Interviewer: Our starting design is a 64-residue minibinder against a ribonuclease T2-like protein from Elasmobranchii.

Target: MALYSGMYLALLCTLAATTAAQVDMKDRCHWKCLIFAQLWPGSYCMTFTKFPCRIPAQVDGWTIHGLWPDGKRCCNRTWQLTREDIDSLQGDLNQYWPSLIKNDSFKFWKSEWYKHGTCGTCADSMSCPDKYFSRALELRTKFSIDKSLAAAGIKPSCDYSYTYEHIQSALGYLGTHVNLQCYIHKKQQILMQIKIPLSKDLSAGCHTDEENVSKSYNKPCTKKSEIYLYPFTTHPHNPCS

Starting binder: MEIEMTRQDARMILFEFYGDDPEAIEEALNEIRRVLGRDPGPDEEFTPEEVAVAERYLARLWNQ

This is the structural model for those sequences.
Amino acid sequence: MALYSGMYLALLCTLAATTAAQVDMKDRCHWKCLIFAQLWPGSYCMTFTKFPCRIPAQVDGWTIHGLWPDGKRCCNRTWQLTREDIDSLQGDLNQYWPSLIKNDSFKFWKSEWYKHGTCGTCADSMSCPDKYFSRALELRTKFSIDKSLAAAGIKPSCDYSYTYEHIQSALGYLGTHVNLQCYIHKKQQILMQIKIPLSKDLSAGCHTDEENVSKSYNKPCTKKSEIYLYPFTTHPHNPCS
Amino acid sequence: MEIEMTRQDARMILFEFYGDDPEAIEEALNEIRRVLGRDPGPDEEFTPEEVAVAERYLARLWNQ
């Protein structure tokens, strides 16, 4: 049985929102799963042709795309993120959750809160902006794709590629099957995004449906060909040139 | 500063913003196409006027 002083602080963060009736807390979240999505910045920047895509100098690995309650969005259209809400987190957010298309990531975080964070407030652990962003940063550390791949001998390379099975097996240390998403470049699969299904308590896996908890714009990586993970450099559009 | 953008670039800007929602991304691209009055190919560069339309649409999204 866990003792969490954080529940005490969570209640303080949501005072205006929680004056309503004492509702059954286990029914407040009308979603079952979350998707924790991480991007390889180099692969994302390779998808651009003319528009500048940049990788901030402090970025040294996989970055957060988002933490998404599955099937819900925009759950409180009046609750906008302010810079003050996340002031103490900005250093970590700039390193682990940067925008790759804007120099100032605040509008990216504001959008992620508006669309997705507001839908997480039914869970005490994510009941206000500070908590939502803090939990995502903790998840980035807990679910380190960089460490999981490196432990299996998978590292960014211009020369080597890896099988789907090798990558999925390496990510087994995350504690759940993950969705691997690729960008197709000159008939080669380039690993771009990994979606990690989570339960409501932010533990690995969503118990009833490990498949297709959300759609993706990029294709799932296939087993029919090997997958590249290129290092990213000062030339993000062409990392292996 | 000269800003250049293709249809693919606009798609991938929307990808960051829409949390990988393919229906929302395609709806946004279709709205841009409707305002432009033409359907640029995936690698076709937008004209400066078309870039202005796309940027205005993105600004509306960011201010929601």
């Amino acid at each position: 049985m866990a003792l969490y002083s954080g529940m005490y602080l969570a209640l303080l963060c949501t005072l205006a929102a929680t004056t309503a009736a004492q509702v059954d807390m286990k029914d407040r979240c009308h979603w079952k799963c979350l998707i924790f999505a991480q991007l390889w910045p180099g692969s994302y920047c390779m998808t651009f042709t003319k528009f500048p895509c940049r990788i901030p100098a402090q970025v040294d690995g996989w970055t957060i795309h988002g933490l998404w309650p599955d099937g819900k969005r925009c759950c409180n259209r009046t609750w906008q993120l302010t810079r003050e809400d996340i002031d103490s987190l900005q250093g970590d957010l700039n390193q682990y959750w940067p925008s790759l298309i804007k120099n100032d990531s605040f509008k990216f975080w504001k959008s992620e809160w508006y669309k997705h964070g507001t839908c997480g407030t039914c869970a005490d652990s994510m009941s206000c902006p500070d908590k939502y962003f803090s939990r995502a940063l903790e998840l980035r550390t807990k679910f380190s794709i960089d460490k999981s791949l490196a432990a299996a001998g998978i590292k960014p390379s211009c020369d080597y590629s890896y099988t789907y099975e090798h990558i999925q097996s390496a990510l087994g240390y995350l504690g759940t099957h993950v969705n691997l998403q690729c960008y197709i470049h000159k008939k080669q699969q380039i690993l771009m995004q990994i979606k990690i299904p989570l339960s409501k308590d932010l533990s690995a896996g969503c118990h009833t449906d490990e498949e297709n908890v959300s759609k993706s714009y990029n294709k799932p990586c296939t087993k029919k060909s090997e997958i590249y993970l290129y290092p990213f450099t000062t030339h993000p559009h062409n990392p292996c040139s | 500063m000269e800003i250049e953008m293709t249809r693919q670039d606009a798609r991938m800007i929307l990808f960051e913003f829409y949390g990988d929602d393919p229906e929302a991304i395609e709806e946004a691209l279709n709205e841009i196409r409707r305002v432009l009055g033409r359907d640029p190919g995936p690698d076709e560069e937008f004209t400066p006027e078309e870039v202005a339309v796309a940027e205005r649409y993105l600004a509306r999204l960011w201010n929601q």

How does it sit?

Designer: Its first helix lies along target Y44, F48, H65 and I101. Its N-terminal loop meets target F51, and its second helix meets target Y217. All structures and binding outcomes here are computed estimates, not measurements.

Interviewer: With that as the reference, what does F17V/G19Y do?

Designer: Binder F17 touches target S111 and K115, while G19 grazes target H65 and W68. The variant ranks worse. Valine keeps only a backbone hydrogen bond to S111, and tyrosine leans on K115. Lost packing or a stiffer loop could be responsible.

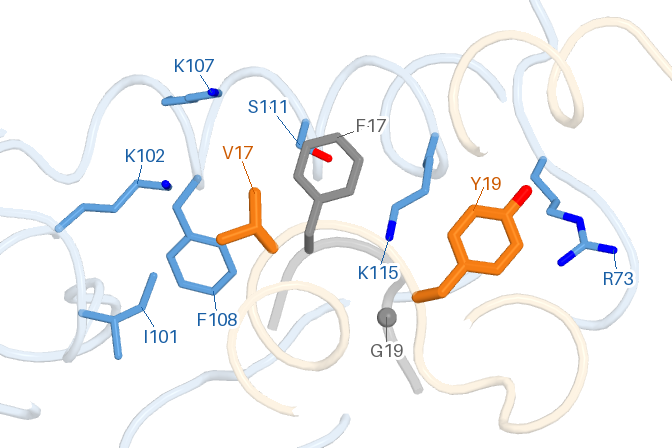
F17V/G19Y near target S111 and K115, with old side chains gray, new ones orange and target residues blue. Each close-up shows one of several predicted models, with close polar atoms joined by dashes; the text goes by what most predictions agree on, which may be fewer bonds.

Interviewer: And D9S/F15L?

Designer: Binder D9 hydrogen-bonds to the target backbone from T49 to F51, and F15 nestles against target L39, Y44, H65 and M192. This ranks far worse. No reliable pose emerges, perhaps because both anchors shrink together.

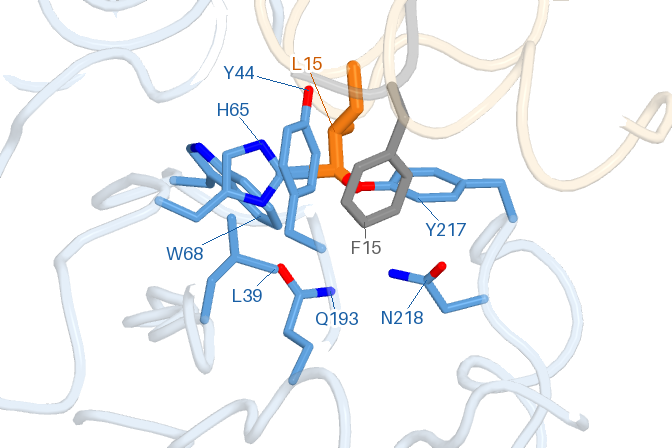
F15L near target L39, Y44 and H65.

Interviewer: What about F15W/L36R?

Designer: Binder F15 occupies that same pocket, while L36 has no lasting target contact. The pair is computed to be favorable and becomes the reference. Tryptophan keeps the packing and adds target Q193, while arginine finds no partner. The larger ring may help, though its effect isn't isolated.

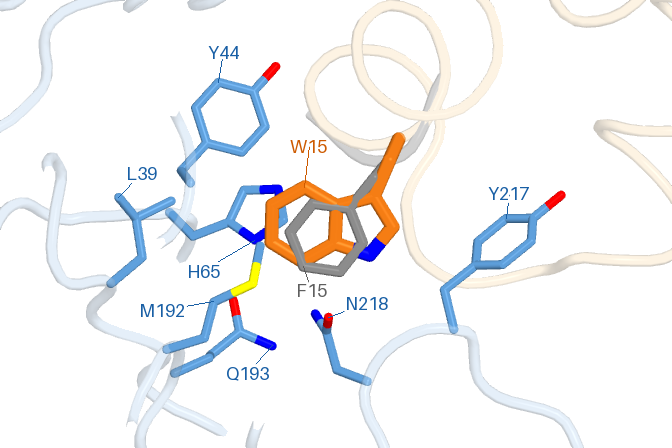
F15W among target Y44, M192 and Q193.

Interviewer: How does Q8H/Y18M/P22D fare?

Designer: Binder Q8 hydrogen-bonds to target T47, Y18 to target R73 and K115, and P22 rests on target K215 through Y217. It ranks worse. Histidine and aspartate add hydrogen bonds to Y217, but losing these positions' contacts with R73 and K215 may outweigh them.

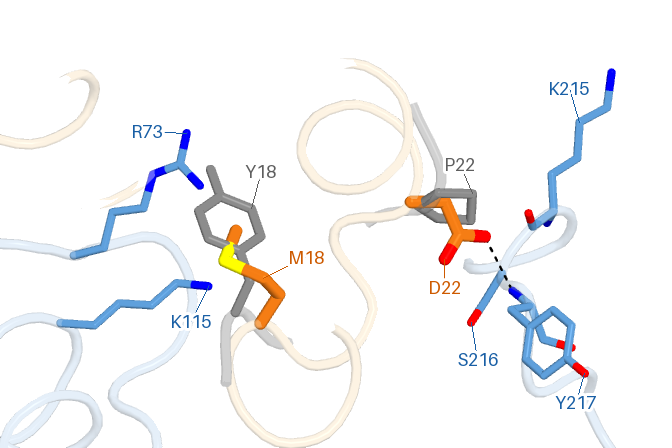
P22D and Y18M near target R73, K115 and Y217.

Interviewer: And R11M/E16M/D20Y?

Designer: Binder R11 lies against target Y217, E16 hydrogen-bonds to target S99 and L100, and D20 to target S216 and Y217. This is computed to be strongly unfavorable, with no dependable placement. Removing three charged side chains plausibly disrupts polar anchoring.

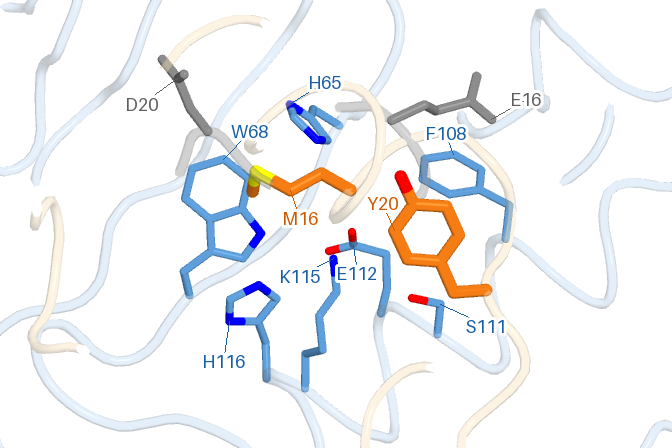
E16M and D20Y near target H65, W68 and F108.

Interviewer: What happens with I3V/E16Y?

Designer: Binder I3 touches target P52, and E16 sits against target S99, I101 and F108. The variant ranks better and is carried forward. Valine meets target F51. Tyrosine adds packing against target L39, Y44 and H65, and hydrogen-bonds to the backbone of P98 and L100. A ring with a polar tip seems to suit this largely hydrophobic pocket.

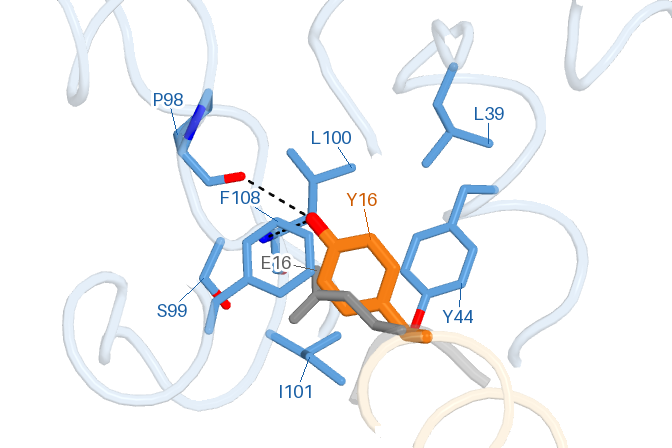
E16Y among target Y44, P98, L100 and F108.

Interviewer: And Q8I/Y16H?

Designer: Binder Q8 bonds to the target backbone at T47, and Y16 fills the pocket just described. This ranks worse. Isoleucine trades that bond for contact with target T49. Histidine misses target L39, P98 and L100, probably because it is shorter.

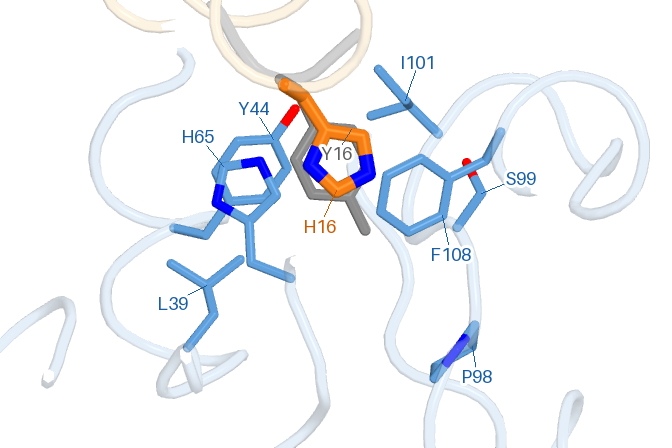
Y16H near target Y44, P98 and F108.

Interviewer: How about R11I/M12A/F17Y?

Designer: Binder R11 touches target Y217, M12 covers target Y44, T47 and F48, and F17 now meets target I101, K107 and F108. The variant ranks far worse. Isoleucine retains Y217 and tyrosine retains I101 and F108, but alanine packs only against F48. Lost methionine bulk is a plausible cause.

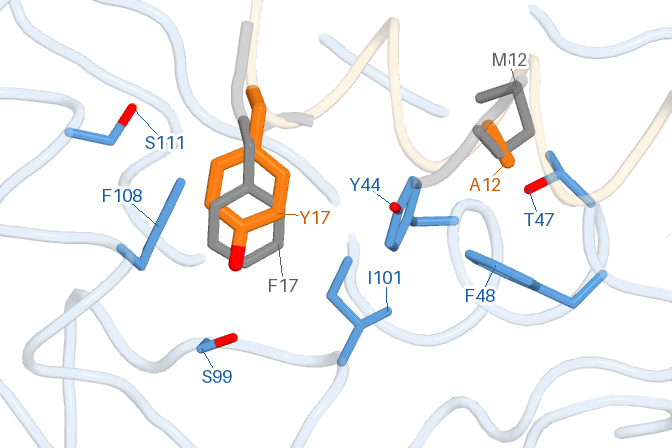
F17Y and M12A near target Y44, F48 and F108.

Interviewer: What does I25V/E55I do?

Designer: Binder I25 rests on target Y217, and E55 forms salt bridges with target K102 and K107. The pair is computed to be strongly unfavorable. Neither replacement stays in contact, suggesting that reach, charge or both matter.

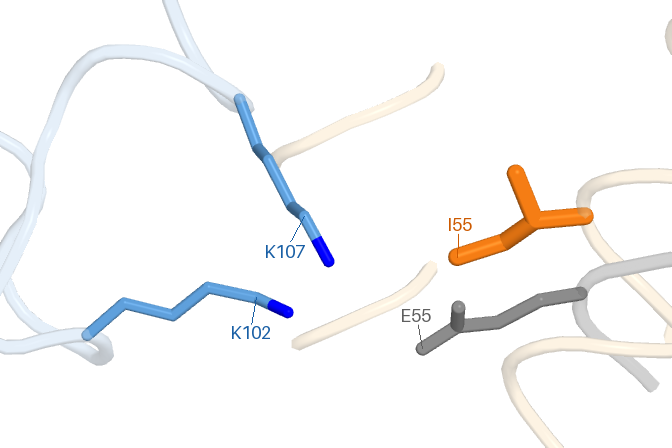
E55I beside target K102 and K107.

Interviewer: And V3I/W15F/A54V?

Designer: Binder V3 touches target F51, W15 spans its pocket from target L39 to N218, and A54 has no regular partner. This ranks better and becomes the reference. Isoleucine adds target P52, phenylalanine regains a backbone hydrogen bond to target H65, and valine stays clear. Both rings at position 15 appear in improved variants, so neither is clearly preferred.

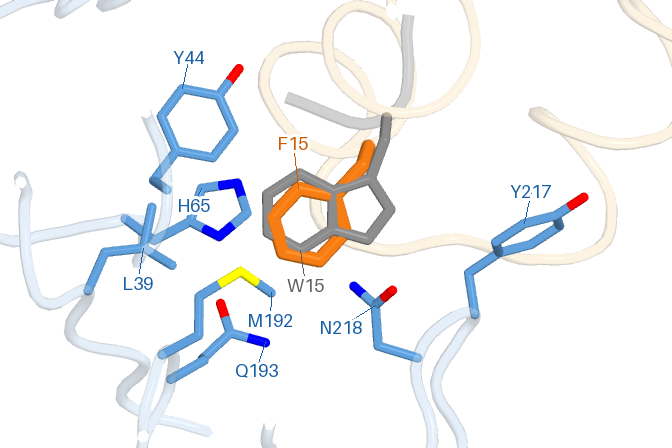
W15F among target L39, H65 and M192.

Interviewer: What about I3Y/R11F/G19H?

Designer: Binder I3 touches target F51 and P52, R11 meets target Y217 and N218, and G19 only brushes the target. The ranking is essentially unchanged. Histidine engages target H65, W68, H116 and Y217, while the other mutations give up P52 and N218. Gains and losses may cancel.

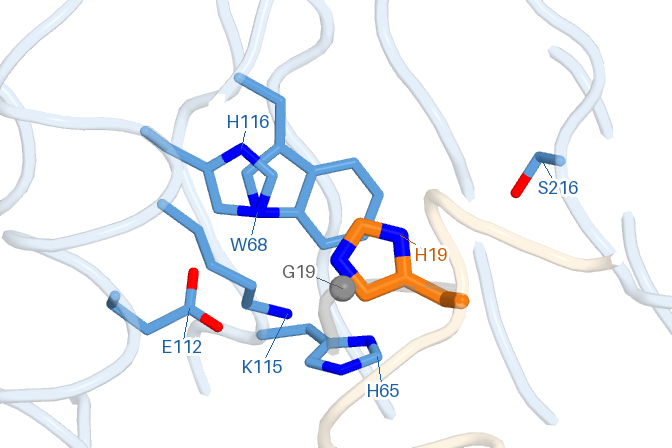
G19H near target H65, W68 and H116.

Interviewer: And F17P/E55D?

Designer: Binder F17 lies against target I101, K102 and F108, and E55 pairs with K102. This ranks far worse. Proline hardly reaches the target and may distort the helix. Aspartate keeps the charge but loses the salt bridge, presumably for lack of length.

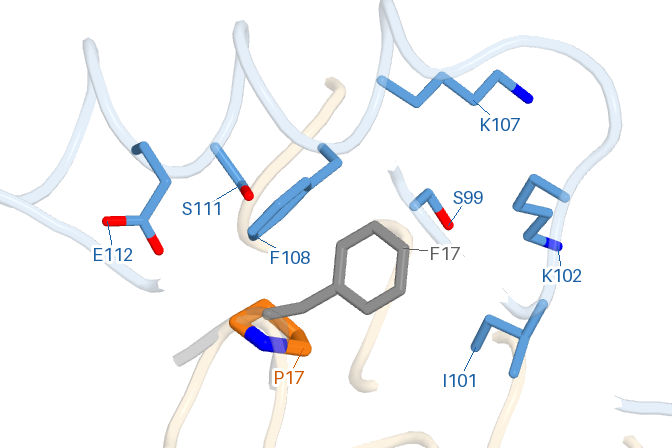
F17P near target I101, K102 and F108.

Interviewer: How does I13V/D43N/E45D compare?

Designer: Binder I13 touches target F48, F51 and I101, D43 skims target T49, and E45 has no stable partner. It is computed to be about neutral, so the reference stays. Valine and asparagine preserve the old contacts, which may be why. Aspartate's new salt bridge to target K50 brings no evident net gain.

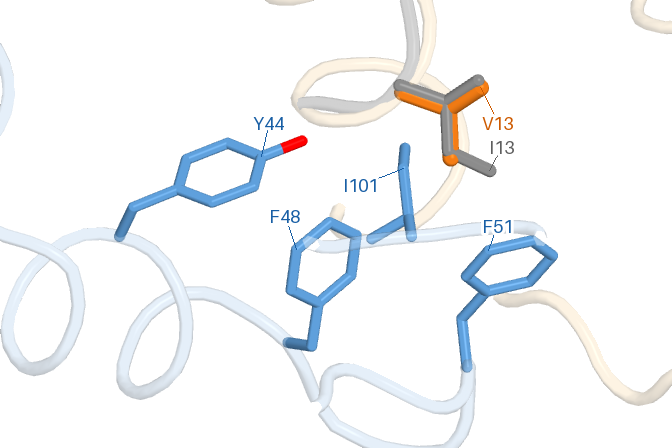
I13V among target F48, F51 and I101.

Interviewer: And Y16I/F17I?

Designer: Both binder rings lie against target I101 and F108, with Y16 also bonding to the target backbone. The pair is computed to be strongly unfavorable. Position 16 loses its bonds to target P98 and L100, and position 17 makes only a backbone bond to target K115. Branched side chains probably cannot fill the rings' space.

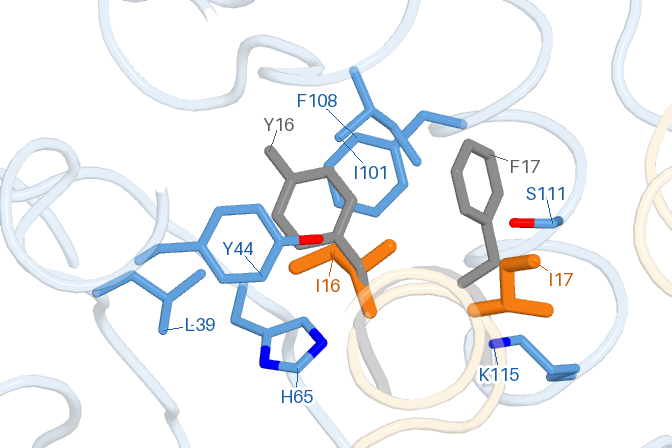
Y16I/F17I near target Y44, I101 and F108.

Interviewer: What about E45R/L58R?

Designer: Binder E45 makes no persistent contact, and L58 rests against target K102. The variant ranks worse. Binder R45 remains unengaged, while R58 puts positive charge beside that lysine, so repulsion is a likely contributor.

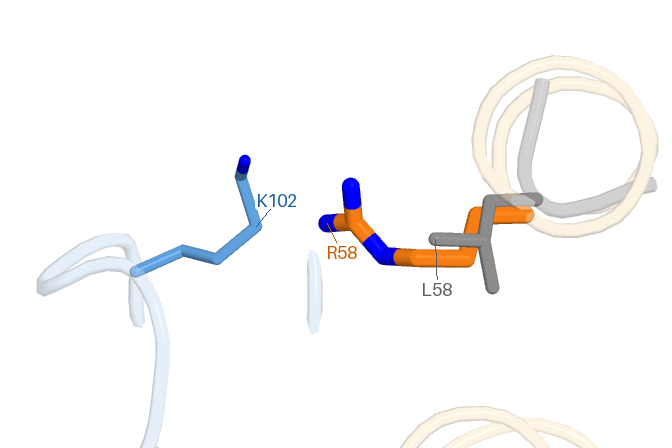
L58R beside target K102.

Interviewer: Which design ranks best overall?

Designer: The one carrying E16Y/L36R/A54V, with positions 3 and 15 back to their starting residues. It ranks far better than the start and has a confidently predicted interface. Of its three changed residues, only Y16 steadily touches the target.

Final binder: MEIEMTRQDARMILFYFYGDDPEAIEEALNEIRRVRGRDPGPDEEFTPEEVAVVERYLARLWNQ

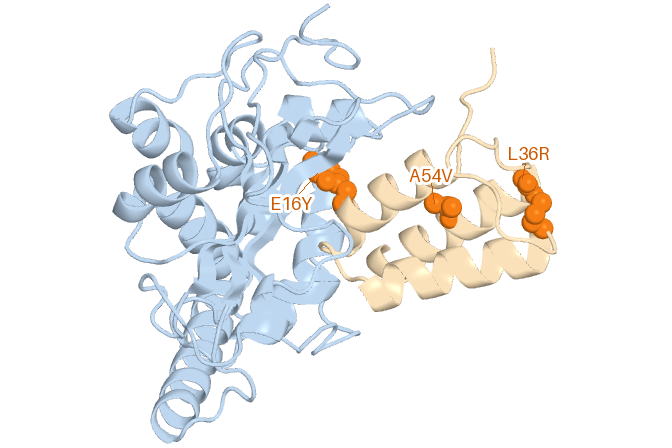
The final complex, with the target pale blue, the binder pale orange and E16Y/L36R/A54V as orange spheres.

Interviewer: So what does this target want from a binder?

Designer: The mutations come in groups, so individual preferences are inferences. The predictions favor an aromatic run on the binder's first helix: phenylalanine or tryptophan at 15 against target Y44 and M192, tyrosine at 16 reaching the target backbone at P98 and L100, and phenylalanine at 17 against target I101 and F108.

Around that core, they favor hydrophobic reach from binder M12 and I25, hydrogen-bonding aspartates at 9 and 20, and glutamate at 55 facing target K102. They disfavor shrinking these anchors, putting proline at 17, or placing positive charge at 58.